# Substitutions in a nanobody against a polymerase beta nucleotidyltransferase domain-containing protein

The target was a bacterial polymerase beta nucleotidyltransferase domain-containing protein: MDIGLSLKQLNRIIEALEQFENIKKAIVFGSRAKGNHKNGSDIDIAVIAEELDFRKICQIGSRLDDLDLPYKVDIVDYNAISNKELKEHIDRVGISLFTRIDTKI

The starting nanobody, numbered sequentially along its chain, was: QVQLVESGGGLVQPGGSLRLSCVDSRSISSRFIANWYRQAPGKERELVAALFSENFSAYADSVKGRFTISRDNAKNTVYLQMRDLKPEDTAVYYCNLRISVPGRPNPWGQGTQVTVSS

Modelled complex:
């Protein structure tokens, strides 16, 4: 599956998200996850995080904007999604970028 | 503690193929992003392949089309299939999982040497 991002771009996104210790998982969804994106399509990322509010979402978005990628990165709070169809889409076709483990392995 | 052991390296002629293996003794690799890195003499370690999910992988431009990362969950093994090898692929190859565990760094293994030489 090709979501139209280089490994370098993916790694930069992941590194930025990892700076937020409260983010437990980040998932690409939307057209890029389905493989039907157009050139210049936004990158939709759902985050699963502890203690996530509007201010934190904005901070995450700003950090990703600082990467100066040629695409807009849209962040949504997975646990705040009320639209059942959207949540099912993410669960079915979402592509996990990373998962953080809090517990001893 | 995660323990990953790399193997499958060796000396190969240009244009040849090798399949590297990375065995996960704790059987947890299927829950995490699996990565292959390489480090050539005098160079920094670089990420060359990542397996994000069963159907999603990404590659550095220098190896795209020649390397394939995969996983066999029944054998708890992550693979890097390398084809059309070139002298510039000469390096020690490492696998690692992308894990964030507070107070528990995920250390590098010994790696496996790949040498591409005529």
């Amino acid at each position: 599956m090709d979501i139209g991002l280089s490994l370098k771009q993916l790694n930069r996104i992941i590194e930025a998200l990892e700076q937020f210790e409260n983010i437990k998982k980040a998932i690409v969804f939307g057209s890029r996850a389905k493989g039907n994106h157009k050139n210049g399509s936004d990158i939709d990322i759902a985050v699963i995080a502890e203690e996530l509010d509007f201010r934190k979402i904005c901070q995450i978005g700003s950090r990703l904007d600082d990467l100066d990628l040629p695409y807009k990165v849209d962040i949504v709070d997975y646990n705040a999604i009320s639209n059942k169809e959207l949540k099912e889409h993410i669960d079915r076709v979402g592509i996990s970028l990373f998962t953080r483990i809090d517990t001893k392995i | 503690q995660v323990q990953l052991v790399e193997s499958g390296g060796g000396l190969v002629q240009p244009g040849g193929s090798l399949r590297l293996s990375c065995v996960d003794s704790r059987s947890i690799s299927s829950r995490f992003i699996a990565n292959w890195y390489r480090q050539a003499p005098g160079k920094e370690r670089e990420l060359v392949a990542a397996l994000f999910s069963e159907n999603f992988s990404a590659y550095a431009d220098s190896v795209k089309g020649r390397f394939t990362i995969s996983r066999d969950n029944a054998k708890n093994t992550v693979y890097l299939q390398m084809r059309d090898l070139k002298p510039e692929d000469t390096a020690v190859y490492y696998c690692n999982l992308r894990i964030s565990v507070p107070g528990r760094p995920n250390p590098w293994g010994q790696g496996t040497q790949v040498t591409v030489s005529s």

All structures and outcomes described here were computed predictions, and none was measured experimentally.

## Trial 1: F52→A/V101→F/R104→W

Predicted engagement of the target by the F52→A/V101→F/R104→W variant fell sharply from that of the starting design, the initial baseline. F52 in CDR2 had rested against target L10, I14 and L97, whereas the two CDR3 residues had made little or no contact. The variant had no reliable pose, plausibly because alanine left that hydrophobic patch uncovered.

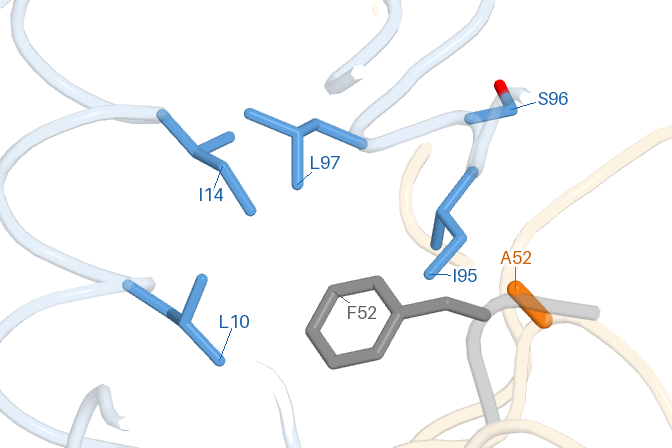
F52→A is laid onto the baseline pose, with the old side chain gray, the new one orange, and target residues including L10, I14 and L97 blue. In every panel, a dashed line is a polar contact in that particular model; the discussion ignores those that don't recur across predictions.

## Trial 2: I28→L/R31→Q/S57→E

I28→L/R31→Q/S57→E made essentially no difference to predicted binding and was not kept. In CDR1, position 28 lost its packing against target I105, while Q31 settled against target I101, so these changes may have offset each other. E57, like the serine before it, only grazed target M1.

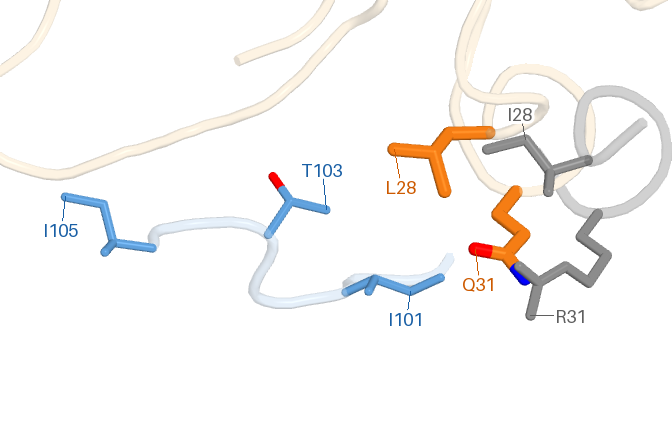
R31→Q and I28→L are shown with target I101, T103 and I105.

## Trial 3: F52→R/Y59→T/S100→P

For F52→R/Y59→T/S100→P, the computed result was a large loss of binding relative to the baseline. No dependable complex emerged. Arginine would bring a charge to the hydrophobic patch around target L10 and L97, and proline would remove the CDR3 serine that had hydrogen-bonded to target R100. Either could have contributed.

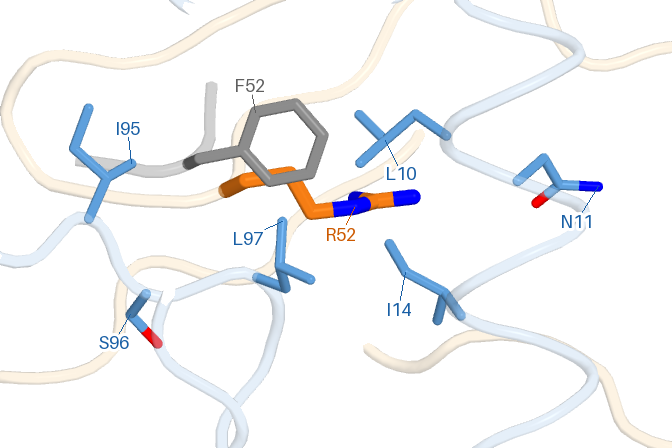
F52→R is shown with target L10, N11, I14 and L97.

## Trial 4: I28→N/I99→L/S100→K

I28→N/I99→L/S100→K gave a binder predicted to be much looser than the baseline. Its position on the target was uncertain. Lysine in place of S100 may have been repelled by target R100, and asparagine would be a poor replacement for the nonpolar contact between binder I28 and target I105.

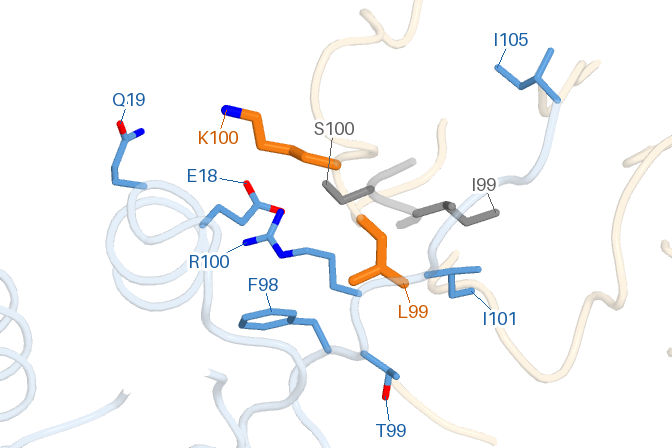
S100→K and I99→L are shown with target E18, R100, I101 and I105.

## Trial 5: N55→S/F56→L/Y59→F

With N55→S/F56→L/Y59→F in place, the target was predicted to be engaged less well than by the baseline. F56 in CDR2 had lain against target M1, I3, L10 and I95, while binder N55 and Y59 were peripheral. Altered packing at 56 was a possible cause, but no trustworthy pose was available to confirm it.

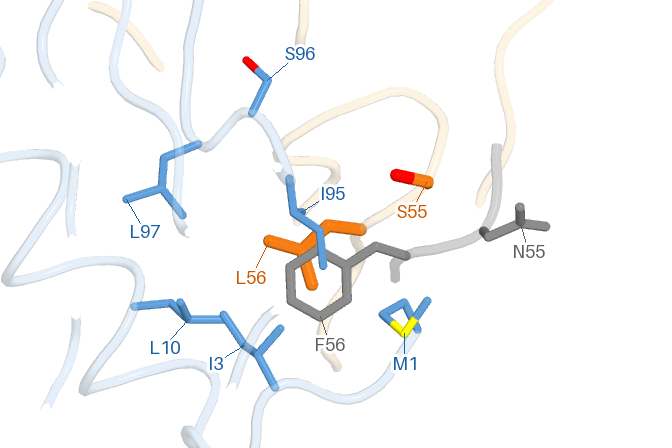
F56→L and N55→S are shown with target M1, I3, L10 and I95.

## Trial 6: F32→G/F56→N

Modelled engagement by the F32→G/F56→N variant waned, and no clear binding mode remained. Glycine removed the CDR1 ring that had met target I101 and I105, and asparagine offered a polar amide to the nonpolar surface around target I3 and I95. The two effects could not be separated.

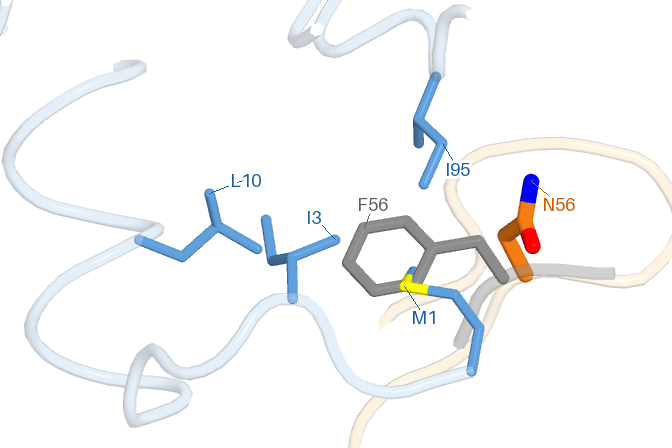
F56→N is shown with target M1, I3, L10 and I95.

## Trial 7: R31→H/N55→Q/F56→Y

R31→H/N55→Q/F56→Y was predicted to impair binding. Among the replaced binder residues, only F56 had made substantial contact. Tyrosine kept the ring but added a hydroxyl, which may have been costly to bury among nonpolar side chains, although the variant could not be placed reliably.

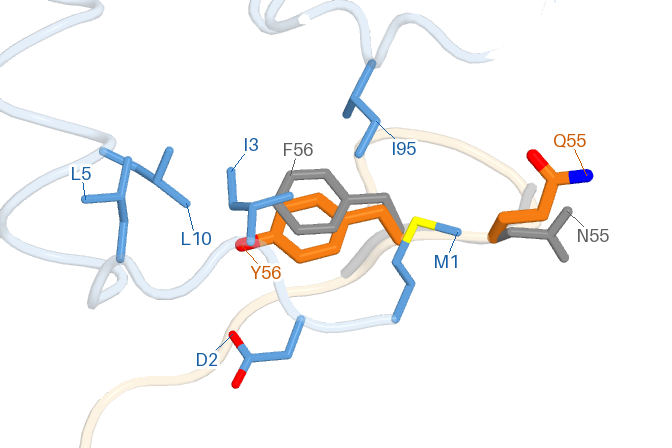
F56→Y and N55→Q are shown with target M1, I3, L10 and I95.

## Trial 8: A58→Y/Y59→M

For A58→Y/Y59→M, the prediction was a loss of binding relative to the baseline. The small A58 in CDR2 had sat against L7 on the target helix, which binder Y59 only brushed. Tyrosine may have been too bulky at 58, though the pose was too uncertain to show a clash.

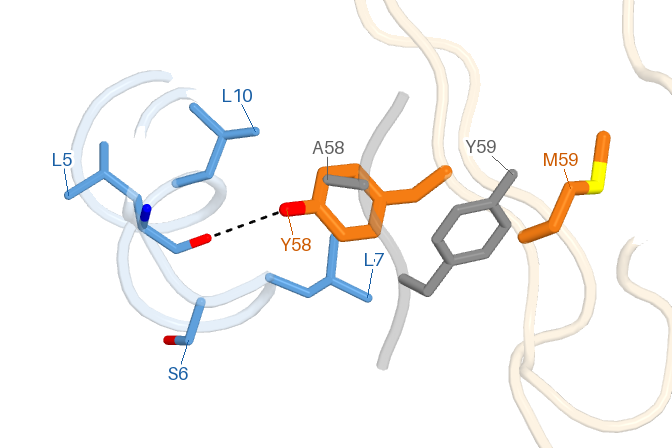
A58→Y and Y59→M are shown with target L5, S6, L7 and L10.

## Trial 9: R98→L/S100→N/P102→S

R98→L/S100→N/P102→S produced a binder expected to be far looser than the baseline, with no settled pose. R98 in CDR3 had formed a salt bridge with target E18, hydrogen-bonded to target N11 and leaned on target I14. Leucine could supply neither polar interaction, which made it a likely contributor.

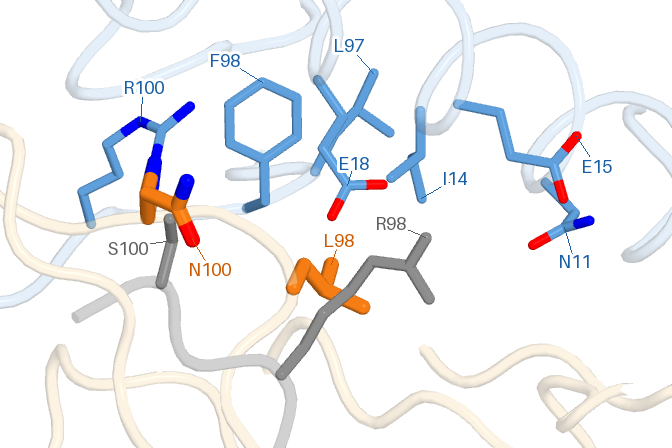
R98→L and S100→N are shown with target N11, I14, E18 and R100.

## Trial 10: S53→D/S100→Y/P102→R

With S53→D/S100→Y/P102→R in place, predicted engagement was better, and this variant became the baseline. Binder Y100 gave up the serine's hydrogen bond to target R100 but still packed there, and it also reached target E18 with both packing and a hydrogen bond. D53 lightly touched target G94 and I95, and R102 skimmed target D102 to K104. The tyrosine's longer reach offered the clearest explanation, though it was not tested alone.

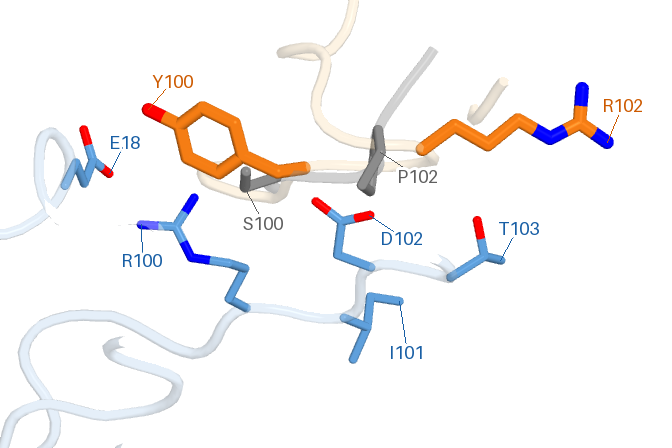
S100→Y and P102→R are shown with target E18, R100, D102 and T103.

## Trial 11: I33→R/S57→E/G103→D

Computed engagement by the I33→R/S57→E/G103→D variant persisted about unchanged, and the baseline stood. In CDR1, I33 had contacted target L97 and F98. R33 instead met the target helix, hydrogen-bonding to N11, lying against I14 and forming a salt bridge with E18. The pose shifted, and binder F32, F52 and F56 each lost some packing, which may have cancelled the new interactions.

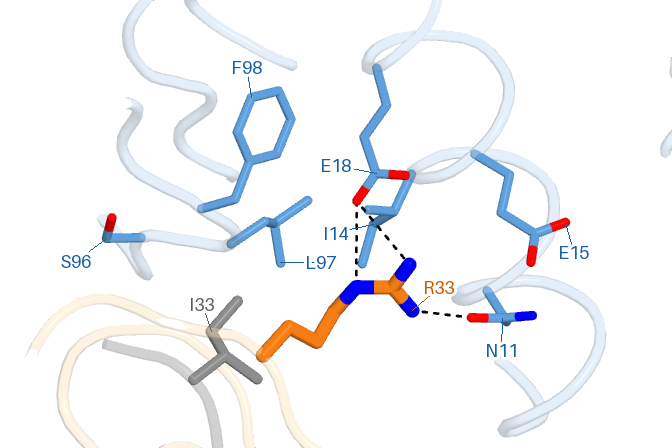
I33→R is shown with target N11, I14, E18, L97 and F98.

## Trial 12: N55→G/F56→W

N55→G/F56→W left predicted binding much the same and was not carried forward. W56 retained target L10 and I95 but no longer covered target M1 and I3. Elsewhere, gains such as binder Y100 meeting target F98 came with losses at binder F32 and I33, suggesting a roughly even exchange.

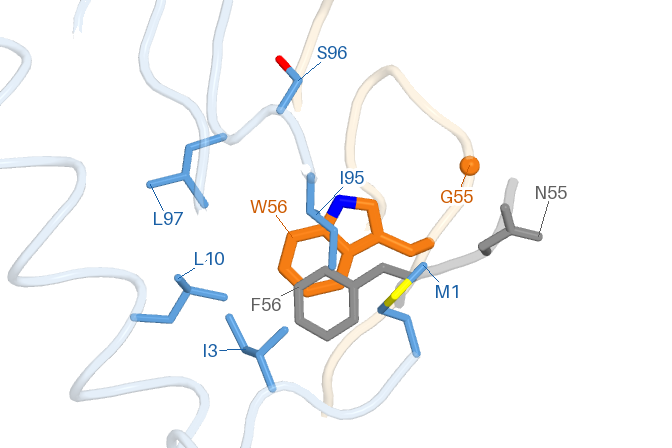
F56→W and N55→G are shown with target M1, I3, L10 and I95.

## Trial 13: R31→D/Y59→V

For R31→D/Y59→V, the result was a large predicted gain in binding, and both substitutions joined the baseline. Their own contacts did not explain it: before and after, position 31 only grazed target T99, and position 59 target L7.

The interface changed elsewhere. Binder F52 added target I95, and binder R98 exchanged its hydrogen bond with target N11 for one with the backbone of target L97, also packing against target F98. Binder F32 and I33 lost some contact. The benefit may therefore have been indirect, through a better fit along the target strand.

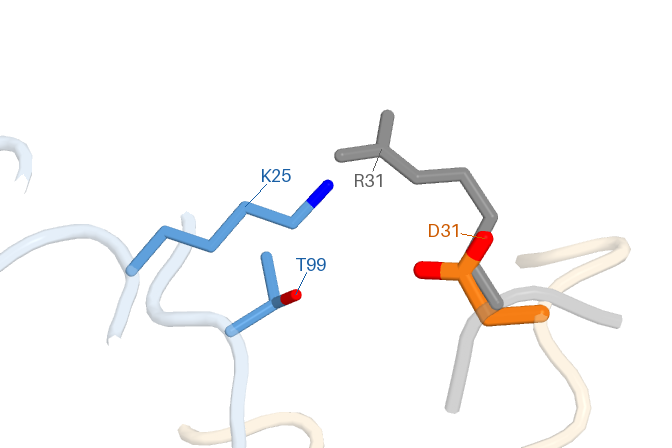
R31→D is shown with target K25 and T99.

## Trial 14: R98→V/I99→L/G103→I

R98→V/I99→L/G103→I yielded a binder modelled as much looser than the baseline, without a credible pose. R98 had spanned target I14, L97 and F98 and paired backbones with target T99, while I99 rested on target I101. Valine was probably too short to bridge helix and strand, although I99→L had also been part of an earlier large loss.

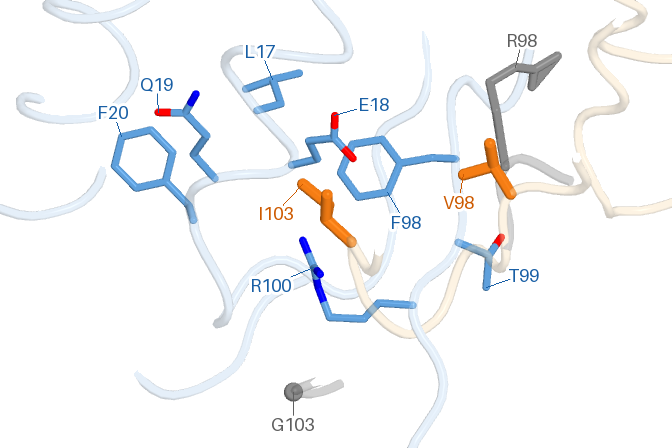
R98→V and G103→I are laid onto the baseline pose beside target E18, F98, T99 and R100.

## Trial 15: I33→L/F56→V/A58→P

With I33→L/F56→V/A58→P in place, the target was predicted to be engaged better, and all three substitutions entered the baseline. L33 kept target F98 and added target S96. P58 stayed against target L7 and may have stiffened the binder's backbone there. V56 held target I3 and I95 while releasing target M1 and L10, so an aromatic ring at 56 was dispensable in this setting. No single substitution could be credited.

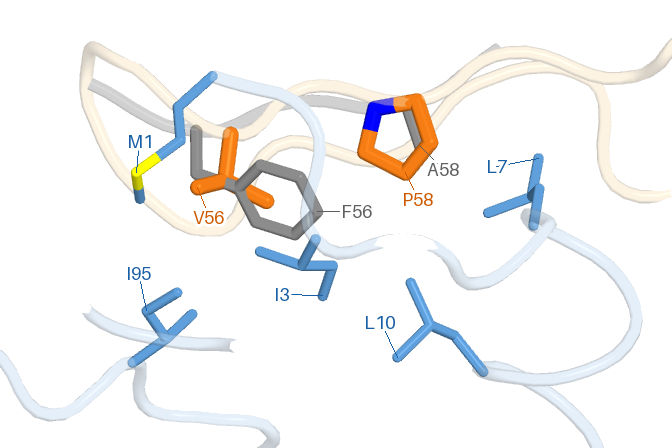
F56→V and A58→P are shown with target M1, I3, L7, L10 and I95.

## Trial 16: L33→K/R102→Y

Predicted engagement by the L33→K/R102→Y variant dropped steeply, leaving no well-defined complex. L33 had lain against target S96 and F98, and R102 had shared a backbone hydrogen bond with target I101. Either contact may have been disturbed. Positive charge alone was a doubtful explanation, since arginine at 33 had been tolerated in trial 11.

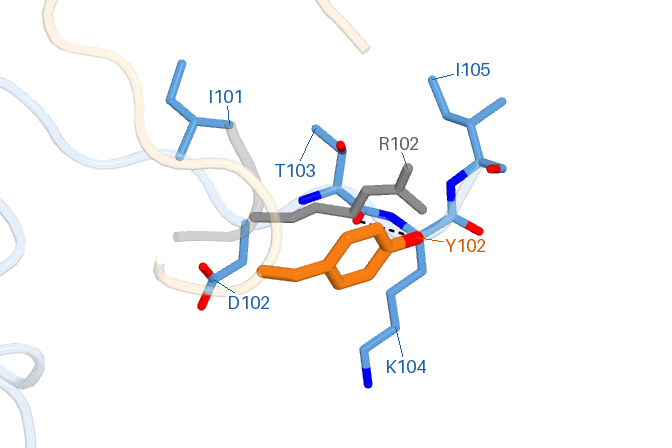
R102→Y is shown with target I101 through I105.

## Trial 17: V56→F/P58→I/Y100→R

V56→F/P58→I/Y100→R impaired modelled binding. F56 regained target M1 and L10, and I58 added target S6. The new arginine formed a salt bridge with target E18 but lacked the tyrosine's packing against target F98. Binder L33 also lost target S96 and F98, and binder R98 its backbone bond to target T99. The weakened fit along the strand apparently outweighed the added contacts.

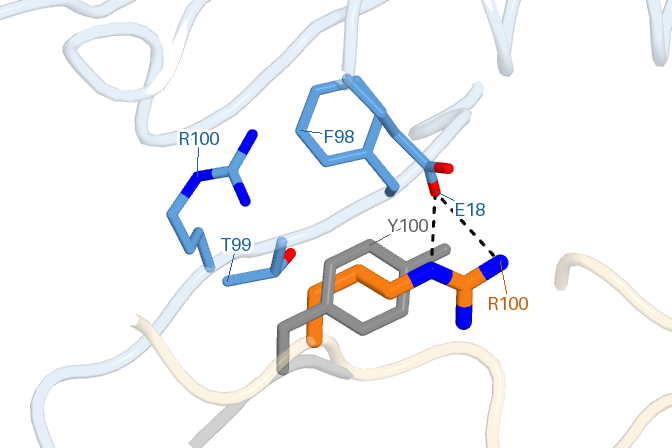
Binder Y100→R is shown with target E18, F98, T99 and R100.

## Trial 18: V59→Y/Y100→S

For V59→Y/Y100→S, a return to two starting residues, the computed result was a large loss of binding relative to the baseline. Y100 had contacted target E18, F98 and R100 while pairing its backbone with target T99 and I101. Serine was unlikely to fill that space, but the pose was unresolved and the reversion at 59 may also have mattered.

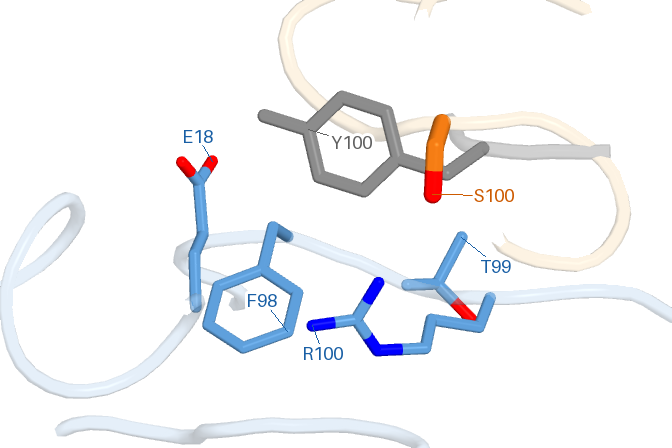
Y100→S is laid onto the baseline pose beside target E18, F98, T99 and R100.

## Trial 19: L33→E/D53→N/V59→A

L33→E/D53→N/V59→A gave a far looser predicted binder than the baseline, with no convincing placement on the target. Binder D53 and V59 had made only glancing contacts. Glutamate at 33 was the more evident suspect, because it would put a carboxylate where leucine had packed against target F98.

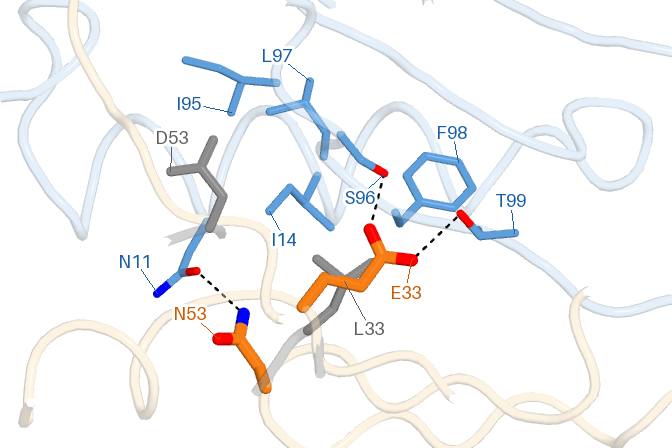
L33→E and D53→N are shown with target I95, S96, L97 and F98.

## The design carrying R31→D/I33→L/S53→D/F56→V/A58→P/Y59→V/S100→Y/P102→R

The best design overall combined the substitutions of trials 10, 13 and 15. It had a well-defined modelled interface and was predicted to bind far better than the starting nanobody.

Its sequence was: QVQLVESGGGLVQPGGSLRLSCVDSRSISSDFLANWYRQAPGKERELVAALFDENVSPVADSVKGRFTISRDNAKNTVYLQMRDLKPEDTAVYYCNLRIYVRGRPNPWGQGTQVTVSS

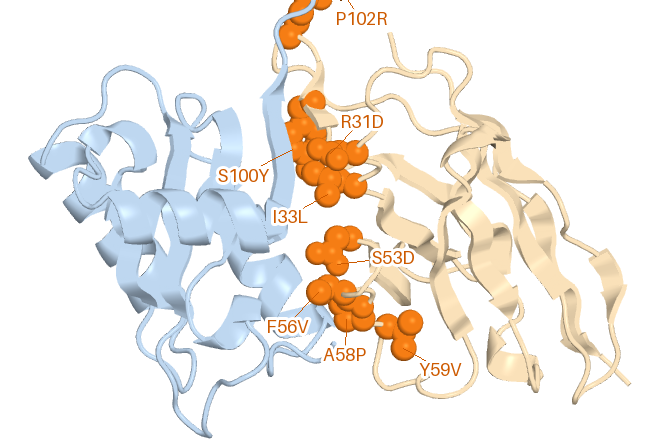
The whole final complex is shown with the target pale blue, the binder pale orange and the side chains that differ from the start as orange spheres.

## What this target wants from a binder

The predictions favored a CDR3 running along the target strand, with binder positions 98, 100 and 102 making backbone hydrogen bonds to target T99 and I101. Arginine at 98 and tyrosine at 100 each linked that strand to the target helix. Every variant replacing either residue fared worse, as did those with proline, lysine or asparagine at 100.

They also favored nonpolar cover for target I3, L7, L10, I14, I95, L97 and F98. Phenylalanine at binder position 52 sat at the centre, supported by leucine at 33, framework L47, valine at 56 and a compact proline at 58. At 56, tryptophan was tolerated while leucine, asparagine and tyrosine accompanied losses, so size alone was no guide. D31 and V59 were favored as a pair despite making little contact.

The predictions argued against alanine or arginine at 52, bulky residues at 58, lysine or glutamate at 33, and extra contacts gained at the expense of the strand. Because substitutions were always tried in groups, each of these single-position preferences remained an inference.